A minibinder for a plant Toll interleukin receptor domain

A phenylalanine on a helix of the target offers its aromatic ring to any binder that lands here. The target is a Toll interleukin receptor domain from the NPAAA clade, and the binder is a 63-residue minibinder. Structures and outcomes alike are computed, not measured: a structure prediction model judges how convincing each variant's interface looks. Whether any design really binds is unknown.

Target sequence: MILVRYEYEIIQKIVESTVKSPPRYDVFLSFCGEDTRYSFTGFLYHALRREGFKIFMDDEGLEGGNQISQTLLKAIEKSRLSIVVLSENYGYSTWCLDELVKIMECKKNNNQLVWPIFYKIEQSDVSNQTKSYCKAMKAHEDRFGKESESVQKWRSALSEVALVKGDHYQRK
Starting binder sequence: QELSKEEKLFISQMKIFIKIFLKFVSENVENPDEEISDEKMERLDDEQLKKFRKKFKEWLKKQ

Predicted structure:
Amino acid sequence: MILVRYEYEIIQKIVESTVKSPPRYDVFLSFCGEDTRYSFTGFLYHALRREGFKIFMDDEGLEGGNQISQTLLKAIEKSRLSIVVLSENYGYSTWCLDELVKIMECKKNNNQLVWPIFYKIEQSDVSNQTKSYCKAMKAHEDRFGKESESVQKWRSALSEVALVKGDHYQRK
Amino acid sequence: QELSKEEKLFISQMKIFIKIFLKFVSENVENPDEEISDEKMERLDDEQLKKFRKKFKEWLKKQ
């Protein structure tokens, strides 16, 4: 069933019933561009768009050292669902981890829907921060301090997102 | 808080879409890690979306 073509009257009623501004996006995609931008996540983005979903995909989300913009934070807040593509190098990106912290905030505070996809990694790699996630978090501890607020928030967000029921993509 | 009927419908549609998408990629994309330009992906996406829509419609009939 496709929202763009289906039940126009229902869609208008949803928009009119929203007390505040309507959602800006159906889906916010959080992903490691190095791993998946022009492969898995690119496929997902184009497939979702073709089905009529309004998608936010931040092509600039992999620039290390940059702070997340208020525009990006608003895009997360104004999305009905955040899909999080957790891949091998996701945890190395402080940009991705800051996105994840905001996504998990919106889940807790605004009941925003979150859908993790564990892309060729185990759920336990994320929940327990093992393997590539261990290496990534140790690098962040070395850079920012083990007890820093940022490192603690990132570890918490990773543990929390791993508890959300999602999907796996594994090698065949 | 309970989700509205419209939110439940959105979730249901997205759940079905994601599961079919994952199955489609695993069956029809030989190397999902191979980088493909946005232009080429748009062309493949048209054909893959036709297959997806047909498969999705057939799946819906079985529900």

That phenylalanine is the target's Phe43. In the starting model, the binder's helix 1 and helix 2 both reach it, and the loop between them runs past the target's Tyr38, Tyr119 and Lys120. Each round below changes the running best, which at first is the starting design.

1. Problem: Binder Val25, on helix 1, packs against target Tyr169. Binder Asp33, in the loop, hydrogen-bonds to Tyr119 and pairs its charge with Lys120. Can larger side chains serve here, with Val25 to Leu and Asp33 to Tyr?
Solution: The variant is much less likely to bind, by the model, and the running best stays. No reliable placement emerges, so new contacts can't be read. One likely factor is that tyrosine has no negative charge to offer Lys120.

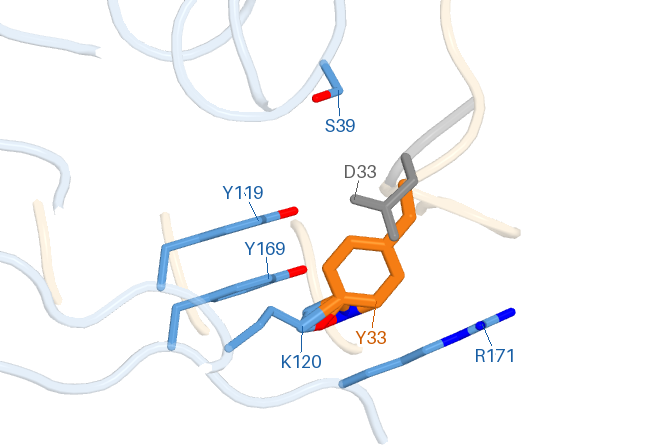
Asp33 to Tyr near target residues Ser39, Tyr119, Lys120, Tyr169 and Arg171, with the old side chain in gray, the new one in orange and the target's residues in blue. Throughout, dashed lines are the polar contacts of just the one model drawn; the text follows the consensus of the predictions, so the two can differ.

2. Problem: Is polarity enough beside Lys120, without charge? The substitutions are Asp33 to Gln, which replaces the same acid, and Glu34 to Ser, next to it in the loop, where the glutamate only grazes Tyr38 and Ser39.
Solution: The modelled interaction gets much weaker, and the starting design is kept. Again the model finds no dependable pose. Glutamine is polar but neutral, so the lost charge may matter here too, though Glu34 changed as well.

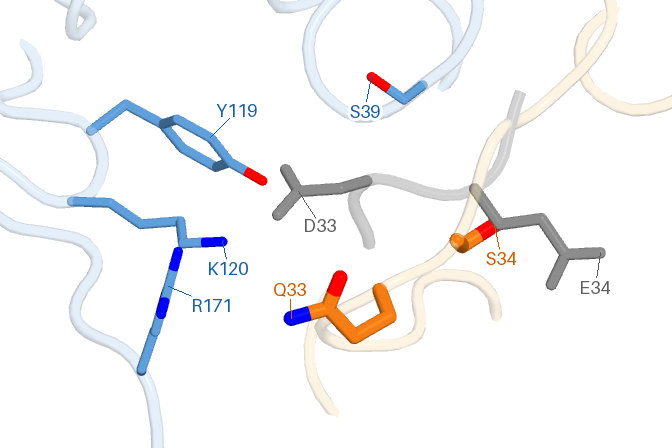
Asp33 to Gln and Glu34 to Ser, laid onto the earlier design's pose, near target residues Ser39, Tyr119, Lys120 and Arg171.

3. Problem: Binder Glu42, on helix 2, hydrogen-bonds to target His46, packs on it and pairs with Arg49. Glu27, at the end of helix 1, has no steady target contact. What follows from Glu42 to Ile together with Glu27 to Met?
Solution: This pair is predicted to bind worse, and the running best is unchanged. The new contacts are too uncertain to describe. Isoleucine can't form a charge pair with Arg49, which is a plausible part of the cost.

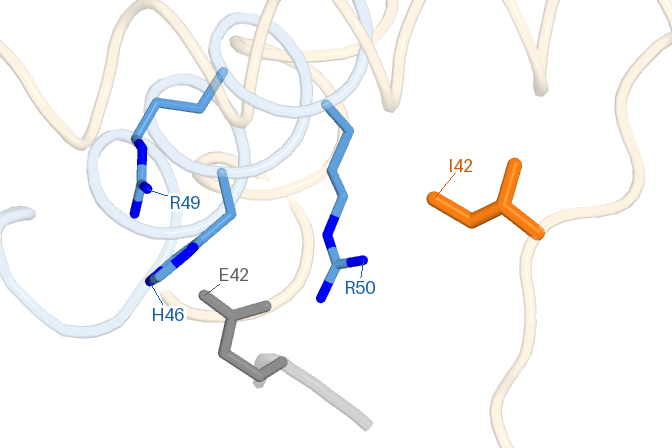
Glu42 to Ile, laid onto the earlier design's pose, near target residues His46, Arg49 and Arg50.

4. Problem: Binder Gln13, on helix 1, makes no steady contact with the target. Does a longer, positively charged side chain find something to do, with Gln13 to Arg as the only substitution?
Solution: By the model, the variant is more likely to bind, and it becomes the running best. Arg13 now packs on target Phe53. Nearby, Phe10 gains Leu113 and Phe56 gains Glu51, while Leu49 and Phe52 each lose a contact. The arginine's extra length probably lets it reach the ring.

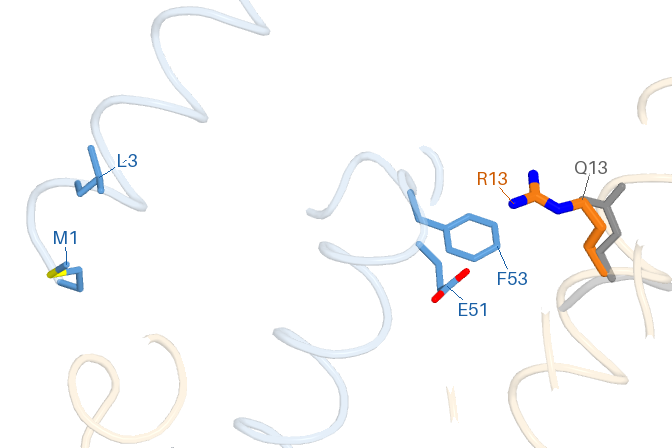
Gln13 to Arg near target residues Met1, Leu3, Glu51 and Phe53.

5. Problem: Binder Phe21, on helix 1, sits among target Phe40, Phe43, Leu44 and Ala47. Ser26, further along, has only slight contact with Tyr169. Is there room for more bulk, with Phe21 to Trp and Ser26 to Met?
Solution: The model expects much worse binding, so the Arg13 design stays the running best. No trustworthy pose is left to compare. Tryptophan may simply be too large for the space phenylalanine fills, but Ser26 changed too.

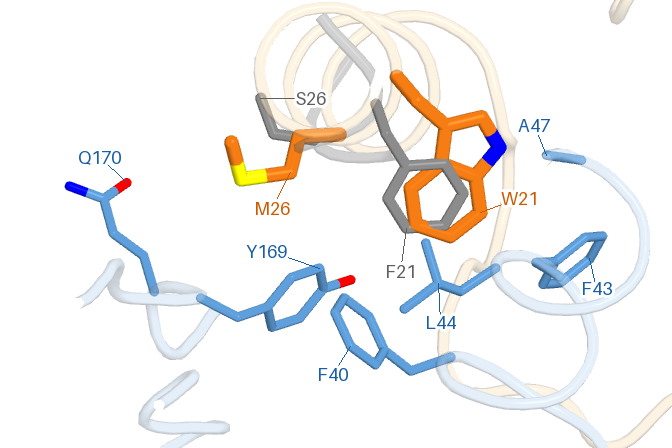
Phe21 to Trp and Ser26 to Met near target residues Phe40, Phe43, Leu44, Ala47, Tyr169 and Gln170.

6. Problem: Tyrosine is closer to phenylalanine in size but carries a hydroxyl group. How does the same pocket take Phe21 to Tyr, paired with Glu34 to Trp in the loop, near Tyr38 and Ser39?
Solution: Much less likely to bind, by the model; nothing is carried forward. The placement is again unreliable. A polar hydroxyl is a poor match for largely nonpolar surroundings, which may contribute, though the tryptophan could be to blame instead.

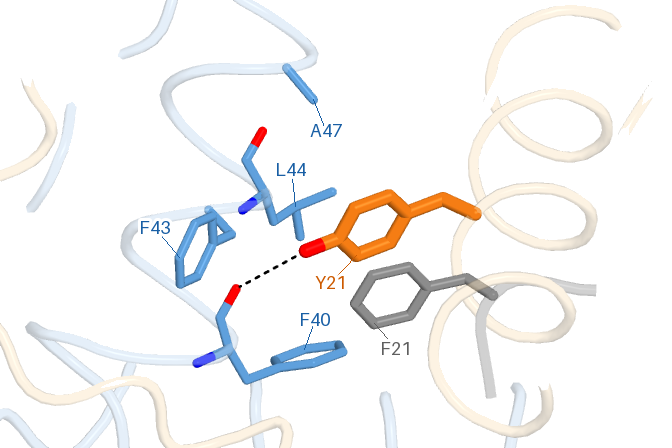
Phe21 to Tyr near target residues Phe40, Phe43, Leu44 and Ala47.

7. Problem: Binder Leu22, beside Phe21 on helix 1, packs on target Phe40, Asp167 and Tyr169. What does an acid do there, with Leu22 to Asp alone?
Solution: The modelled interaction weakens greatly, and the running best holds. The model no longer offers a firm pose. With no companion change, the loss belongs to this substitution; a negative charge placed near Asp167 and two aromatic rings is the probable reason.

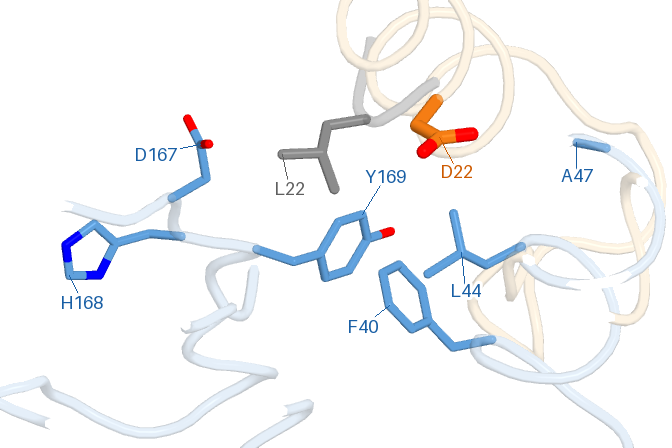
Leu22 to Asp, laid onto the earlier design's pose, near target residues Phe40, Leu44, Ala47, Asp167, His168 and Tyr169.

8. Problem: Binder Glu7, near the start of helix 1, only brushes target Arg80. Phe56, late in helix 2, packs on Glu51. What do Glu7 to Val and Phe56 to Tyr do together?
Solution: The pair is predicted to bind far better and becomes the running best. Yet Val7 still only brushes Arg80, and Tyr56 still packs on Glu51. Small gains and losses elsewhere roughly offset each other, so the contacts don't explain the improvement or show which substitution earned it.

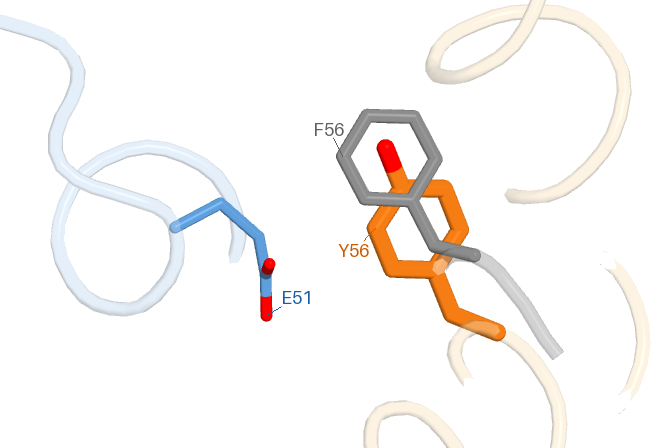
Phe56 to Tyr near target residue Glu51.

9. Problem: Binder Glu35, in the loop, packs on target Tyr38, and Ser26 lightly touches Tyr169 and Lys172. Does an aromatic ring improve the loop, with Glu35 to Phe and Ser26 to Asp?
Solution: Binding is predicted to be worse, and the running best stays. Phe35 does pack on Ser39, Phe40 and Phe43, and the backbone of Asp26 hydrogen-bonds to Lys172. But Ile36 loses its backbone pairing with Tyr38, and Asp38 loses His46. Those losses may outweigh the added packing.

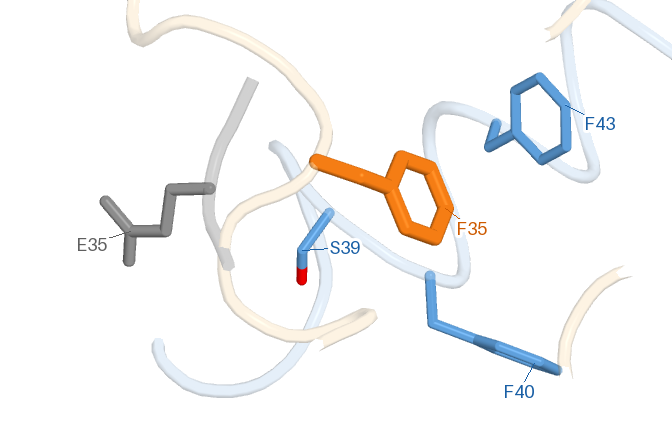
Glu35 to Phe, with the old binder laid onto the new pose, near target residues Ser39, Phe40 and Phe43.

10. Problem: Binder Phe17, on helix 1, packs on target Ala47, Leu48, Glu51 and Phe53, while Leu44, on helix 2, packs on Arg50. Will Phe17 to Tyr and Leu44 to Ile preserve this?
Solution: The variant is much less likely to bind, by the model, and is dropped. Tyr17 hydrogen-bonds to the backbone of Ala47 and keeps Leu48 and Glu51, but loses Phe53; Ile44 has no steady contact. One new hydrogen bond seems not to repay the lost packing.

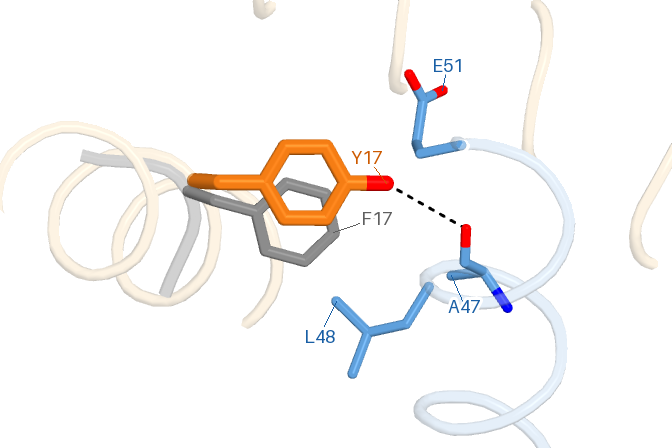
Phe17 to Tyr, with the old binder laid onto the new pose, near target residues Ala47, Leu48 and Glu51.

11. Problem: Can a flexible, nonpolar side chain stand in for the ring? Phe17 to Met tests this, alongside Glu6 to His, where the glutamate pairs with and packs on target Arg80.
Solution: Modelled binding becomes much weaker, leaving the running best in place. Met17 keeps Leu48, Glu51 and Phe53 but not Ala47. His6 only skims Val15, and Arg13 loses both Phe53 and its hydrogen bond to the backbone of Glu51. The lost charge pair at Arg80 may add to the damage.

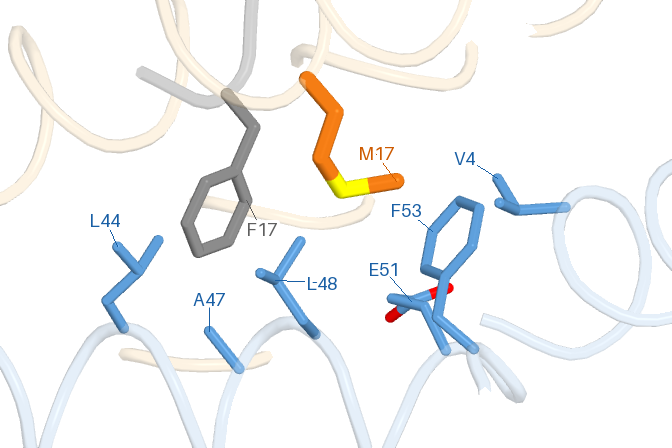
Phe17 to Met near target residues Val4, Leu44, Ala47, Leu48, Glu51 and Phe53.

12. Problem: Binder Phe10, on helix 1, packs on target Asp26, Phe53, Arg80, Leu81 and Leu113, and Glu6 pairs with Arg80. What changes with Phe10 to Tyr and Glu6 to Ser?
Solution: It is predicted to bind worse, so neither substitution is kept. Tyr10 gains a hydrogen bond to Asp26 and still packs on Asp26 and Phe53, but it leaves Arg80, Leu81 and Leu113. Ser6 has no steady contact. Lost packing and a lost charge pair are both reasonable suspects.

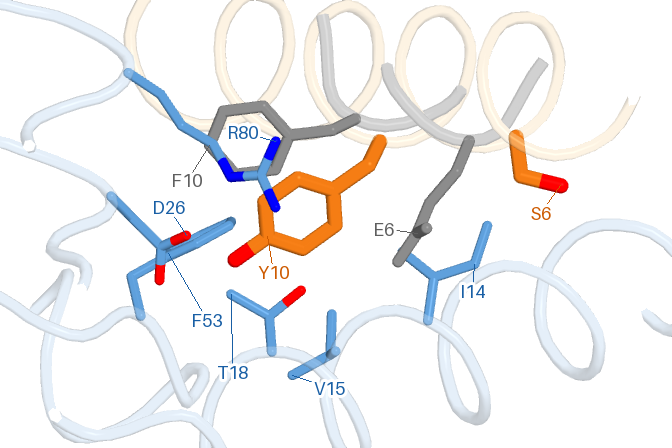
Phe10 to Tyr and Glu6 to Ser, with the old binder laid onto the new pose, near target residues Ile14, Val15, Thr18, Asp26, Phe53 and Arg80.

13. Problem: In the running best, binder Arg13 packs on target Phe53 and hydrogen-bonds to the backbone of Glu51. Is any positive charge enough, with Arg13 to Lys, when loop residue Ile36, whose backbone pairs with that of Tyr38, also goes to Phe?
Solution: The modelled interaction gets weaker, and the running best remains. Lys13 barely reaches Phe53 and loses the hydrogen bond, while Phe36 keeps its backbone pairing. Lysine is shorter than arginine, which fits the poorer reach.

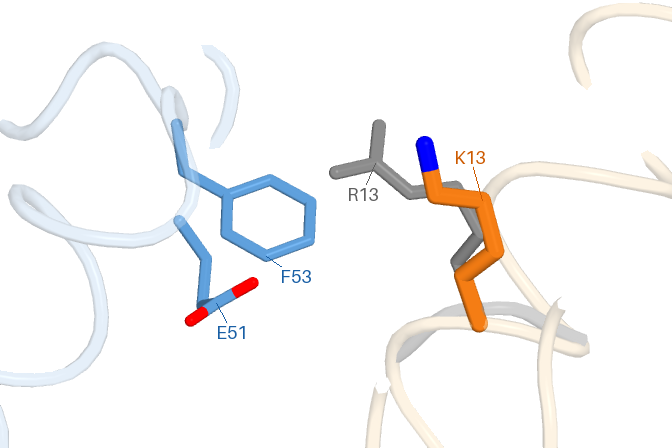
Arg13 to Lys near target residues Glu51 and Phe53.

14. Problem: Binder Arg53, on helix 2, pairs with target Glu51 and hydrogen-bonds to the backbone of Arg50, though it also sits near that arginine's like charge. Phe52 packs on Ala47. Does reversing the charge help, with Arg53 to Asp and Phe52 to Met?
Solution: Much worse binding is expected by the model, and the pair is discarded. Asp53 now lies near Glu51, negative beside negative, and Met52 hardly meets Ala47. Repulsion at Glu51 is a likely contributor.

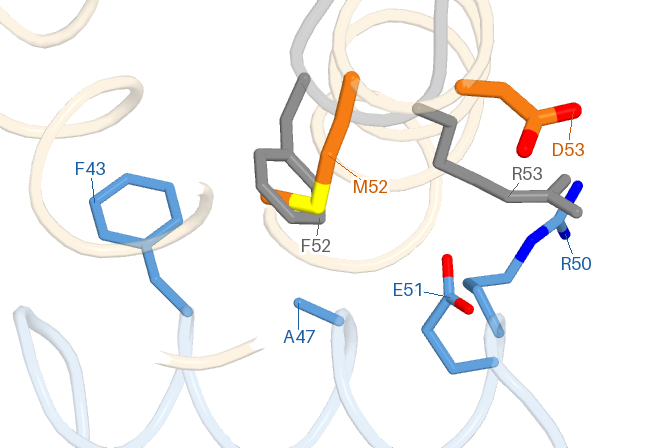
Arg53 to Asp and Phe52 to Met near target residues Phe43, Ala47, Arg50 and Glu51.

15. Problem: Binder Lys57, toward the end of helix 2, forms a charge pair with the same Glu51. Can a neutral polar side chain replace it, with Lys57 to Gln alone?
Solution: The variant is less likely to bind, by the model, and the running best is retained. Gln57 has no steady contact. Here the substitution stands alone, and the missing positive charge is the simplest explanation.

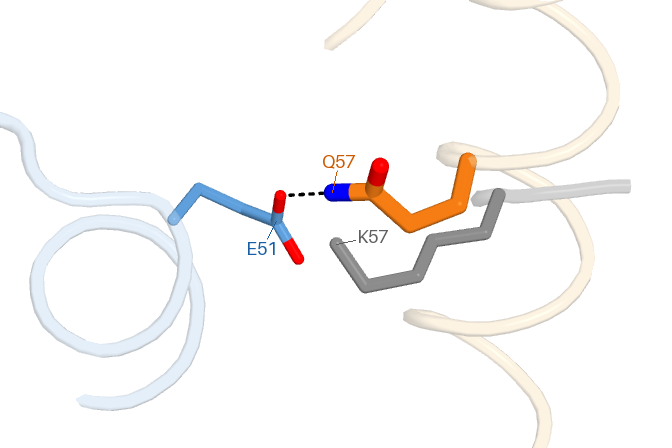
Lys57 to Gln, with the old binder laid onto the new pose, near target residue Glu51.

16. Problem: Binder Asp38, at the start of helix 2, pairs with target Arg37 and both hydrogen-bonds to and packs on His46. Gln48, further along, packs on Phe43. What comes of Asp38 to Glu and Gln48 to Phe?
Solution: The pair is predicted to bind better and becomes the running best. Glu38 loses its steady contacts, while Phe48 packs on Ala47. Arg13 gains a charge pair with Glu51, and the backbone of Pro32 hydrogen-bonds to Ser39 and Tyr119. The new aromatic packing may help, but the two substitutions aren't separated.

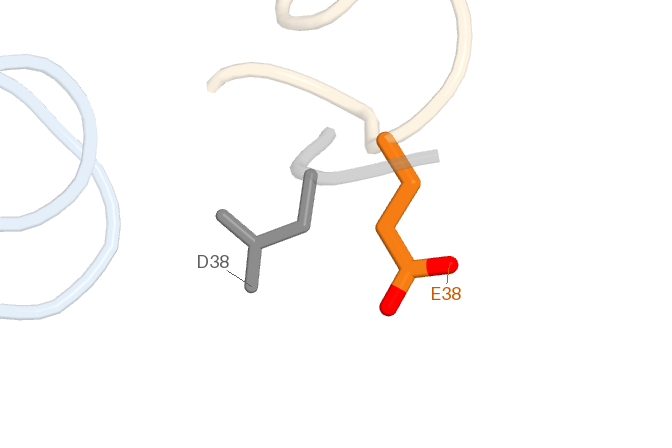
Asp38 to Glu, with the old binder laid onto the new pose; no target residue is close enough to be drawn.

The last variant is the overall best, predicted to bind far better than the starting design. It carries Val7, Arg13, Glu38, Phe48 and Tyr56.

Final binder sequence: QELSKEVKLFISRMKIFIKIFLKFVSENVENPDEEISEEKMERLDDEFLKKFRKKYKEWLKKQ

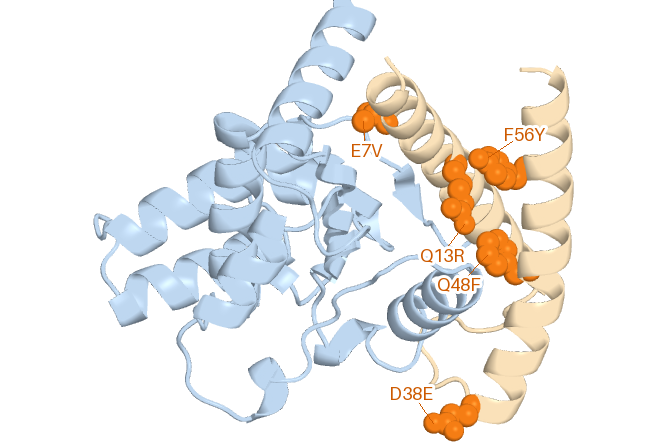
The whole final complex, with the target in pale blue, the binder in pale orange and the side chains that differ from the start as orange spheres.

What does this target want from a binder? The predictions favor a nonpolar face on helix 1. Phe10, Phe17 and Phe21 carry much of it, and no replacement tried at them did well, though each came with a second change. Leu22 should stay nonpolar: an acid there, tested alone, was very costly.

Around target Glu51, positive charge is favored. Arginine at 13 beat glutamine on its own, and lysine there, in a pair, did worse. Neutralizing Lys57 alone also hurt, although its charge pair is not among the final model's contacts. An acid at 53 is best avoided, with the caution that Phe52 changed too.

In the loop, an acid at 33 suits Lys120; both replacements fared badly, each alongside another change. The loop's backbone pairing with Tyr38 also looks worth protecting. Val7 with Tyr56, and Glu38 with Phe48, are favored as pairs, and which member matters in each remains open.